# Minibinder design against an ASCH domain-containing protein

The target is an ASCH domain-containing protein from Acidobacteriota, and the sequence used may cover only one domain of it. The site combines helices, strands and loops, with exposed aromatic residues among acidic ones.

Target sequence: MEKADLIQNFWDEFCKNNPEINSDEPYQVWFFHHNRESAKKLVELVLQGKKKATASLAEANESDFGDGGIVGGYSVVTDFDGNPQCVIQTTEIRQLPFIEVDAQFAFDEGEGDQTLEDWRRGHRKFFTECCRKSSVEFDESRLINCKRFKLLFPKL

Starting binder, a helical minibinder of 90 residues: MTEEQKEAFEEVEKAFEKLRKYLKSQKETKKQSILLFSIKNAIDHFEEGEESWSELFEEVLKQMPKIAKDEELAKLIDELKKLITELLNL

Structure prediction before any mutation:
Amino acid sequence: MEKADLIQNFWDEFCKNNPEINSDEPYQVWFFHHNRESAKKLVELVLQGKKKATASLAEANESDFGDGGIVGGYSVVTDFDGNPQCVIQTTEIRQLPFIEVDAQFAFDEGEGDQTLEDWRRGHRKFFTECCRKSSVEFDESRLINCKRFKLLFPKL
Amino acid sequence: MTEEQKEAFEEVEKAFEKLRKYLKSQKETKKQSILLFSIKNAIDHFEEGEESWSELFEEVLKQMPKIAKDEELAKLIDELKKLITELLNL
Repeated sequence: MEKADLIQNFWDEFCKNNPEINSDEPYQVWFFHHNRESAKKLVELVLQGKKKATASLAEANESDFGDGGIVGGYSVVTDFDGNPQCVIQTTEIRQLPFIEVDAQFAFDEGEGDQTLEDWRRGHRKFFTECCRKSSVEFDESRLINCKRFKLLFPKL
Repeated sequence: MTEEQKEAFEEVEKAFEKLRKYLKSQKETKKQSILLFSIKNAIDHFEEGEESWSELFEEVLKQMPKIAKDEELAKLIDELKKLITELLNL
């Protein structure tokens, strides 16, 4: 079965279990981070109810990492190999400089020890790598899309 | 990875970014969103040194439309197809 069919079938299963949602709603498809280990670890945190937020670089020509679409938008989140894992809905998007991301957001992202210090350490490393791949330098004034979401499928 | 593969891959990345920006500006369809994901997935596998990268790019080529009524989309699809095929032949 091709990955496109697997993803569409997963969406259709979600809609079958949630008939109030219009099956024609658009959705985006993506996985967390940029490697197999991180993609698996982060989506498992979502499935455990621990990860309720995600951060991405806000630049216009940014590679598409973790963009959950618009507020109210749906995403089918996959593992690194494209196997669908969950459906989430974006509930909030704030655009903030990296240095201004707050402790509550870091806690809601559910990663590491959920402190702001740990969040900054991990995300500085991650965003520096993302910027390097795009031949730009990361600095802490860069705008971050700070997105919150809720898990719709499967239900906890 | 050979220098020829690296150069070909960089051209694929550039062409993908053009296609992605264009489709996002046109509010991509579900099929287009899945196509963009499939291309990005193949790119990520190539960058991580995963053996599956060539199979994933072959699947991308199967997903791409043969004919697009939108002239700009047709140009972007044709360019990316050529570059992916070139990479696969190296």

None of these binders has been made or assayed, so all structures and binding effects are predictions. Each variant is built from, and compared with, the best design so far, called the working design.

## K to P at position 30 and N to F at position 41

With these two substitutions in helix 2, predicted binding is reduced. Binder K30 originally hydrogen-bonds to the backbone of target S23 and E25, and binder N41 to that of target F80. The variant cannot be placed reliably on the target, so its contacts are unknown. Proline may distort the helix, or phenylalanine may be too bulky. Both are discarded.

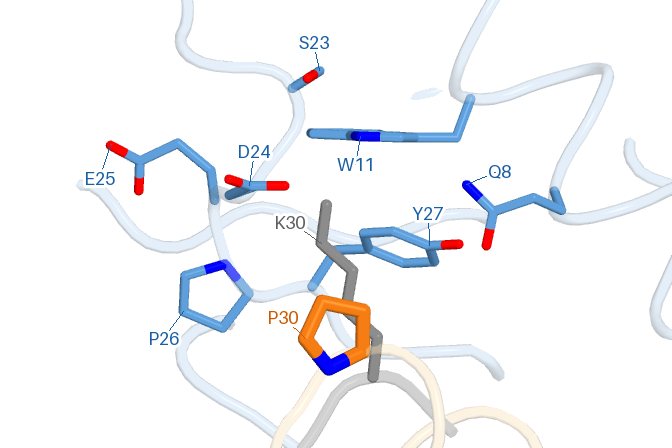
K to P at position 30 near target S23 to Y27, with the old side chain gray, the new one orange and target residues blue. In every panel, a dashed line is a polar contact in that particular model; the text follows the consensus of the predictions, so the two can differ.

## K to H at position 24 and E to K at position 59

This pair leaves predicted binding about the same. In helix 1, binder H24 loses the lysine's salt bridge to target D64. In helix 3, binder K59 removes a negative charge beside target E2 but only grazes that residue. The effects may cancel, or both may be small. Neither is kept.

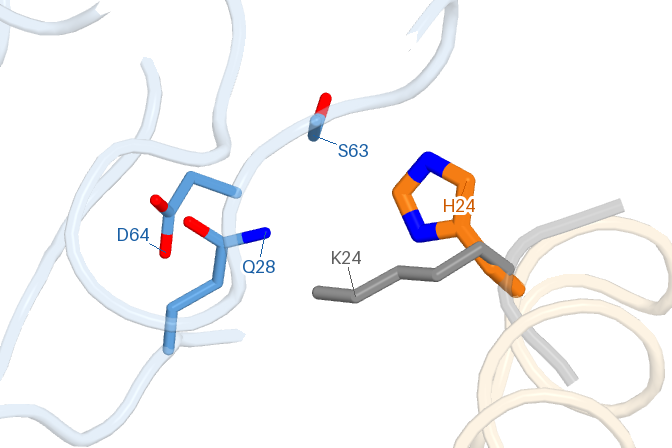
K to H at position 24, with target Q28, S63 and D64.

## K to A at position 21

The modelled interaction holds steady. Binder K21, in helix 1, only brushes target N61, and alanine makes no lasting contact, so there seems little to lose. The lysine stays.

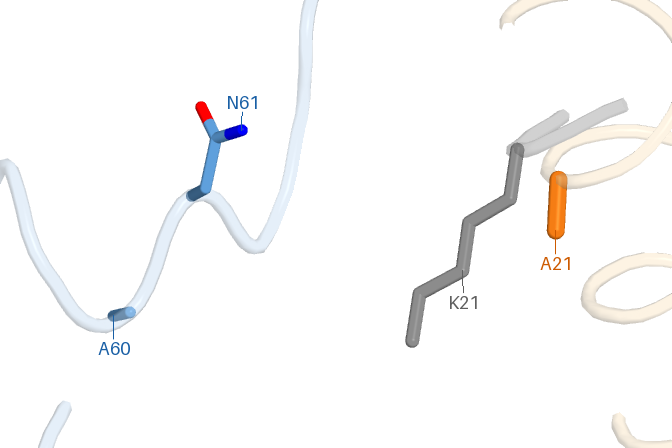
K to A at position 21, with target A60 and N61.

## E to P at position 28 and I to M at position 77

Together these make the modelled interaction stronger. Binder P28, in a loop, gives up the glutamate's hydrogen bond to target Q28, while position 77 in helix 4 has no stable target contact either way. Binder I34 gains packing against target I7. Proline might stiffen the loop and help seat helix 2, but neither substitution is tried alone. Both enter the working design.

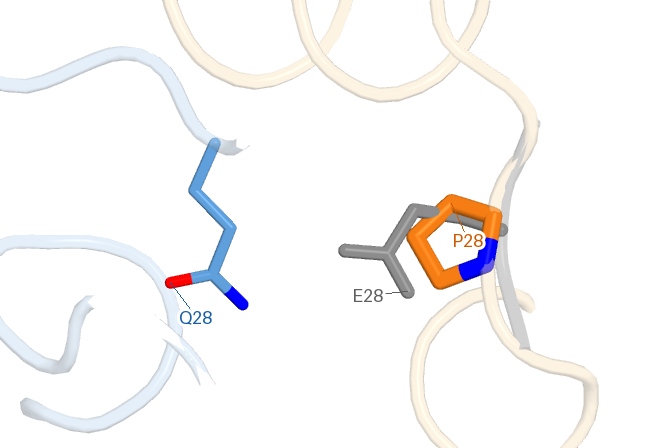
E to P at position 28, with target Q28.

## F to H at position 37

Predicted binding is weaker. From helix 2, binder F37 rests against target I7, V29, W30, F31, T78 and G82. Histidine adds a hydrogen bond to T78 but no longer reaches I7 or G82, and binder N41 loses its bond to the target F80 backbone. A smaller, polar ring probably suits this largely hydrophobic patch less well, and F37 is retained.

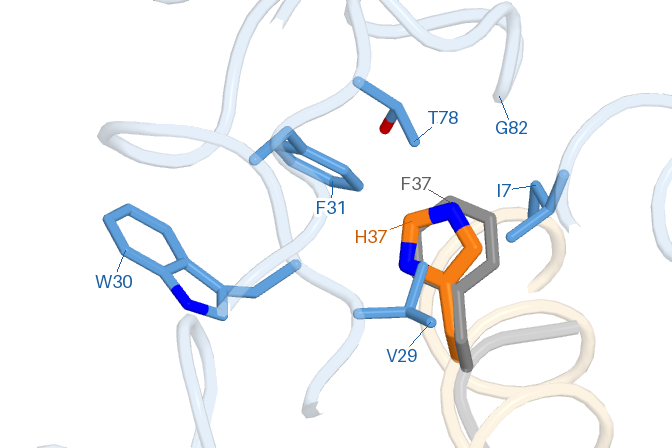
F to H at position 37, with target I7, V29, W30, F31, T78 and G82.

## R to I at position 20

Predicted binding is essentially unchanged. Binder R20, in helix 1, lies against target N61, whereas isoleucine touches target E62 instead. One modest contact appears to replace another, and the arginine stays.

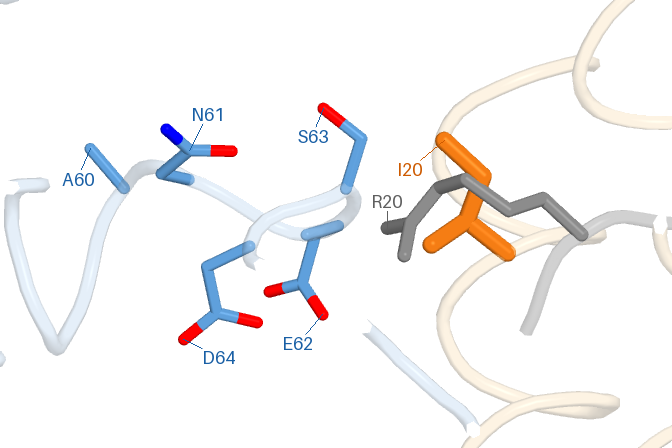
R to I at position 20, with target A60 to D64.

## K to A at position 30

The variant is more likely to bind, by the model. Binder K30 hydrogen-bonds to the backbone of target S23 and E25 and leans on D24, P26 and Y27, while alanine touches only Y27. The contacts alone do not explain the gain. Alanine favors helices and may avoid the cost of confining a long, charged side chain. A30 joins the working design.

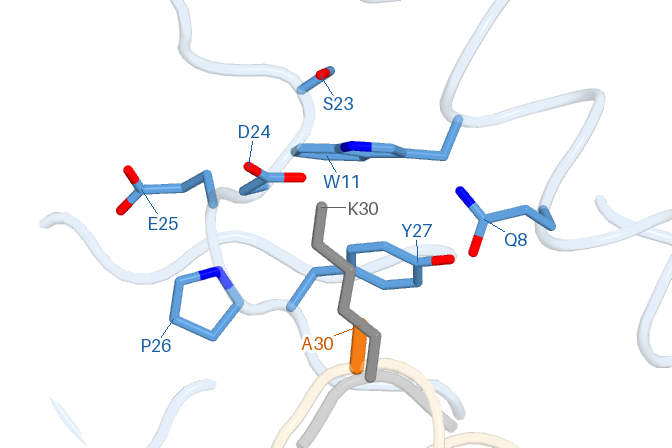
K to A at position 30, with target S23 to Y27.

## F to Y at position 16

The model shows no real change in binding. Binder F16, in helix 1, packs against target F65, and tyrosine does not maintain that contact, which suggests it contributes little. F16 remains.

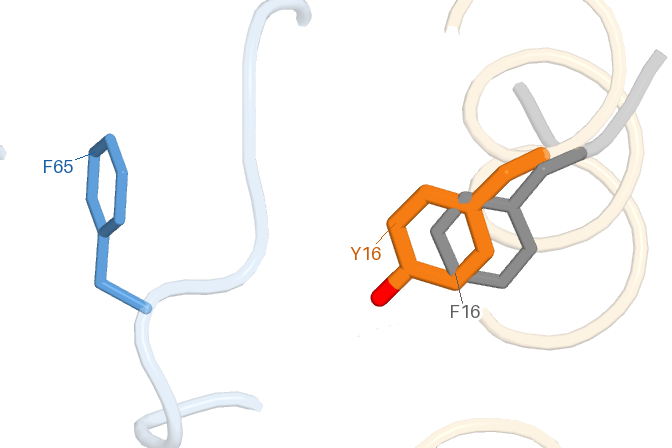
F to Y at position 16, with target F65.

## R to M at position 20 and I to V at position 34

Predicted binding stays level. Binder M20 touches target S63 and F65, where arginine touches N61 and F65. In helix 2, the shorter binder V34 keeps target A4 but loses I7 and Y27, while binder K24 picks up target F65. Gains and losses may balance, and the pair is dropped.

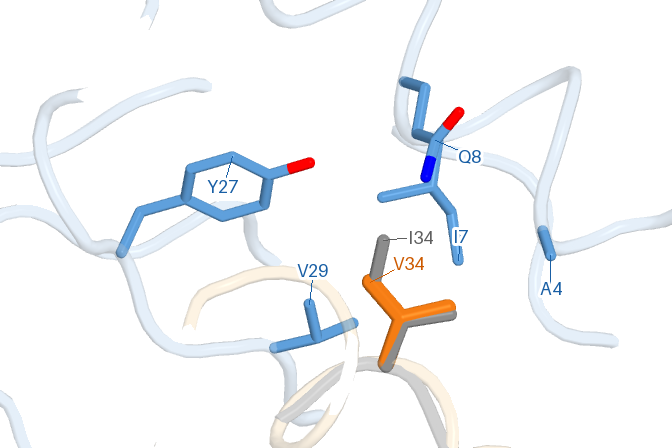
I to V at position 34, with target A4, I7, Q8, Y27 and V29.

## S to R at position 54

This makes no appreciable difference to predicted binding. Neither residue at this helix 3 position has a lasting target contact, so the added charge presumably finds no partner. The serine stays.

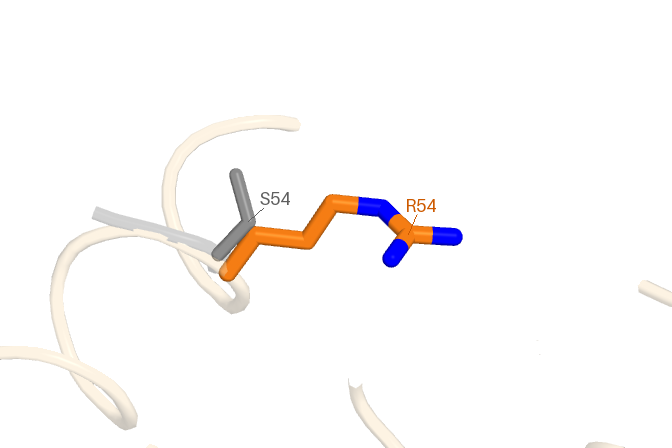
S to R at position 54, with no target residue near enough to draw.

## E to Q at position 48

Predicted binding is improved. Binder Q48, in helix 2, keeps the glutamate's packing against target F80 and adds a hydrogen bond to the target H34 backbone. Binder R20 also gains contact with target D64. Glutamine is similar in size but neutral and able to donate hydrogen bonds, which likely suits this loop. Q48 is carried forward.

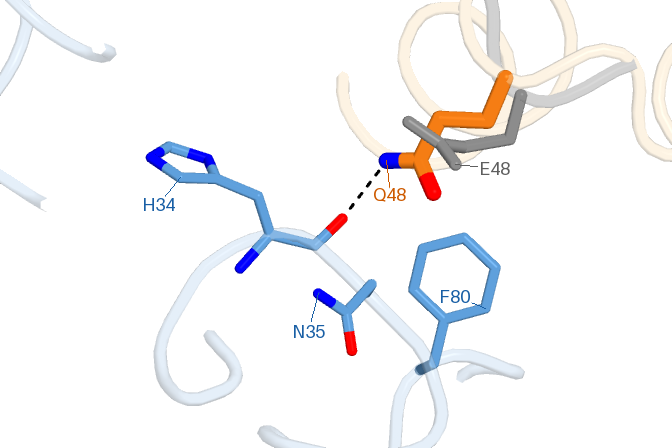
E to Q at position 48, with target H34, N35 and F80.

## R to K at position 20 and F to H at position 37

The modelled interaction gets much weaker. In the working design, binder R20 now hydrogen-bonds to target N61 and forms a salt bridge with D64, whereas lysine only touches target F65. Binder H37 again misses target I7 and G82. Binder N41 gains target F31, but binder K40 loses target F65 and binder Q48 loses target H34 and F80. This variant cannot separate the two substitutions, and neither is kept.

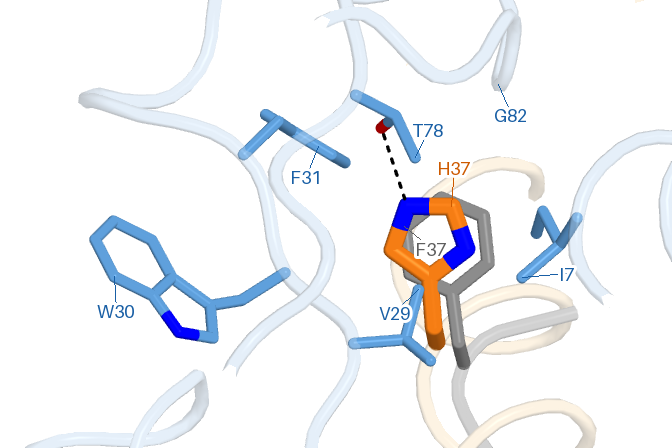
F to H at position 37, with target I7, V29 to F31, T78 and G82.

## F to H at position 37 on its own

Predicted binding is far weaker, so histidine alone is enough for a large loss. It again bonds to target T78 and lets go of I7 and G82. Binder N41 and D44 gain target F31, but binder R20 loses its polar links to target N61 and D64, and binder K24 stops packing against D64. These distant changes suggest that F37, which stays, helps position the whole binder.

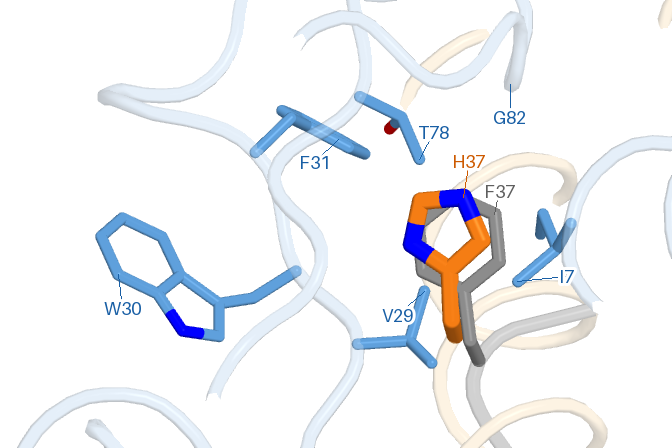
F to H at position 37, with target I7, V29, W30, F31, T78 and G82.

## A to Y at position 30 and E to W at position 50

The variant is much less likely to bind, by the model. Beforehand, binder A30 sits against target Y27, and binder E50, in a loop, pairs with target R36 and touches F80. Afterwards no dependable bound arrangement emerges. Crowding by either large ring, or the removal of the salt bridge, could be responsible. Both are discarded.

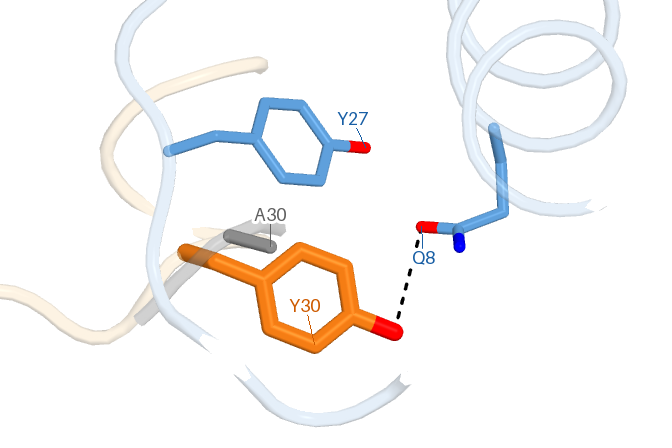
A to Y at position 30, with target Q8 and Y27.

## N to L at position 41

Predicted binding is stronger. Binder L41 trades the asparagine's hydrogen bond to the target F80 backbone for packing against target D81, and binder R20 loses some packing with target D64. The contacts do not fully account for the result, though leucine is a better helix former and may fit well beside binder F37. L41 enters the working design.

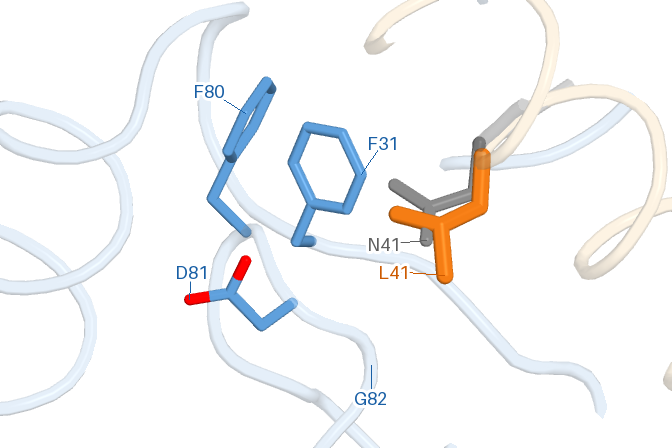
N to L at position 41, with target F31, F80, D81 and G82.

## F to Y at position 16 with L41 in place

Predicted binding is again about the same. Binder F16 now only skims target F65 and tyrosine has no persistent contact, consistent with a peripheral position. F16 is kept.

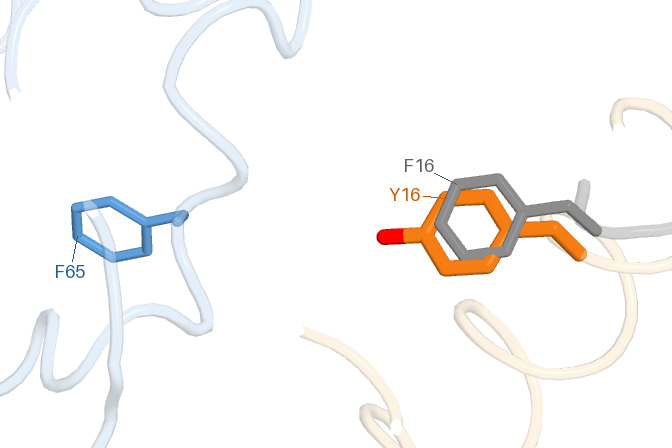
F to Y at position 16, with target F65.

## The resulting design

The best design carries E to P at position 28, K to A at position 30, N to L at position 41, E to Q at position 48 and I to M at position 77. Its predicted binding is much stronger than at the start, and its interface is modelled with confidence.

Final sequence: MTEEQKEAFEEVEKAFEKLRKYLKSQKPTAKQSILLFSIKLAIDHFEQGEESWSELFEEVLKQMPKIAKDEELAKLMDELKKLITELLNL

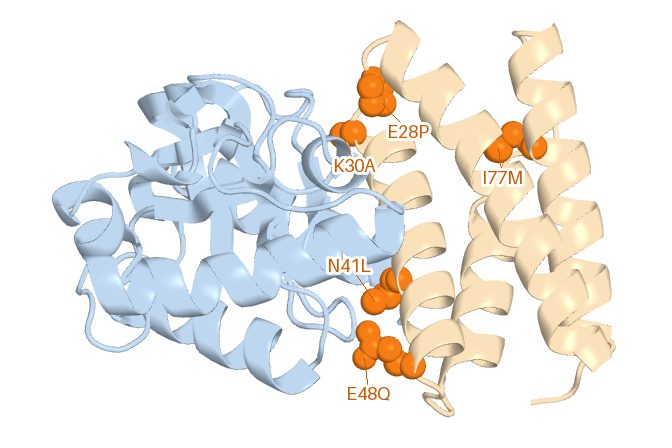
The whole final complex, with the target pale blue, the binder pale orange and side chains that differ from the start as orange spheres.

## What the target wants from a binder

The predictions favor an interface built on helix 2, with phenylalanine at binder position 37 covering target I7, V29 to F31, T78 and G82. They prefer a small alanine at 30 against target Y27, leucine at 41 against target D81, and neutral glutamine at 48 bonding to the target H34 backbone. P28 and M77 are supported only as a pair.

Around these, binder I34 packs against target A4, I7 and Y27, and binder D44, H45 and E50 gather around target F80. Salt bridges join binder R20 and K24 to target D64, binder E50 to target R36, and binder K62 to target E2, although their individual value is not established. Binder positions 16, 21 and 54 tolerate the substitutions tried.

The predictions argue most clearly against histidine at binder position 37. They also disfavor P30 with F41, and Y30 with W50, without showing which member of each pair is responsible. A hydrogen bond is not automatically worth keeping here: at positions 30 and 41, the model prefers nonpolar residues that give such bonds up.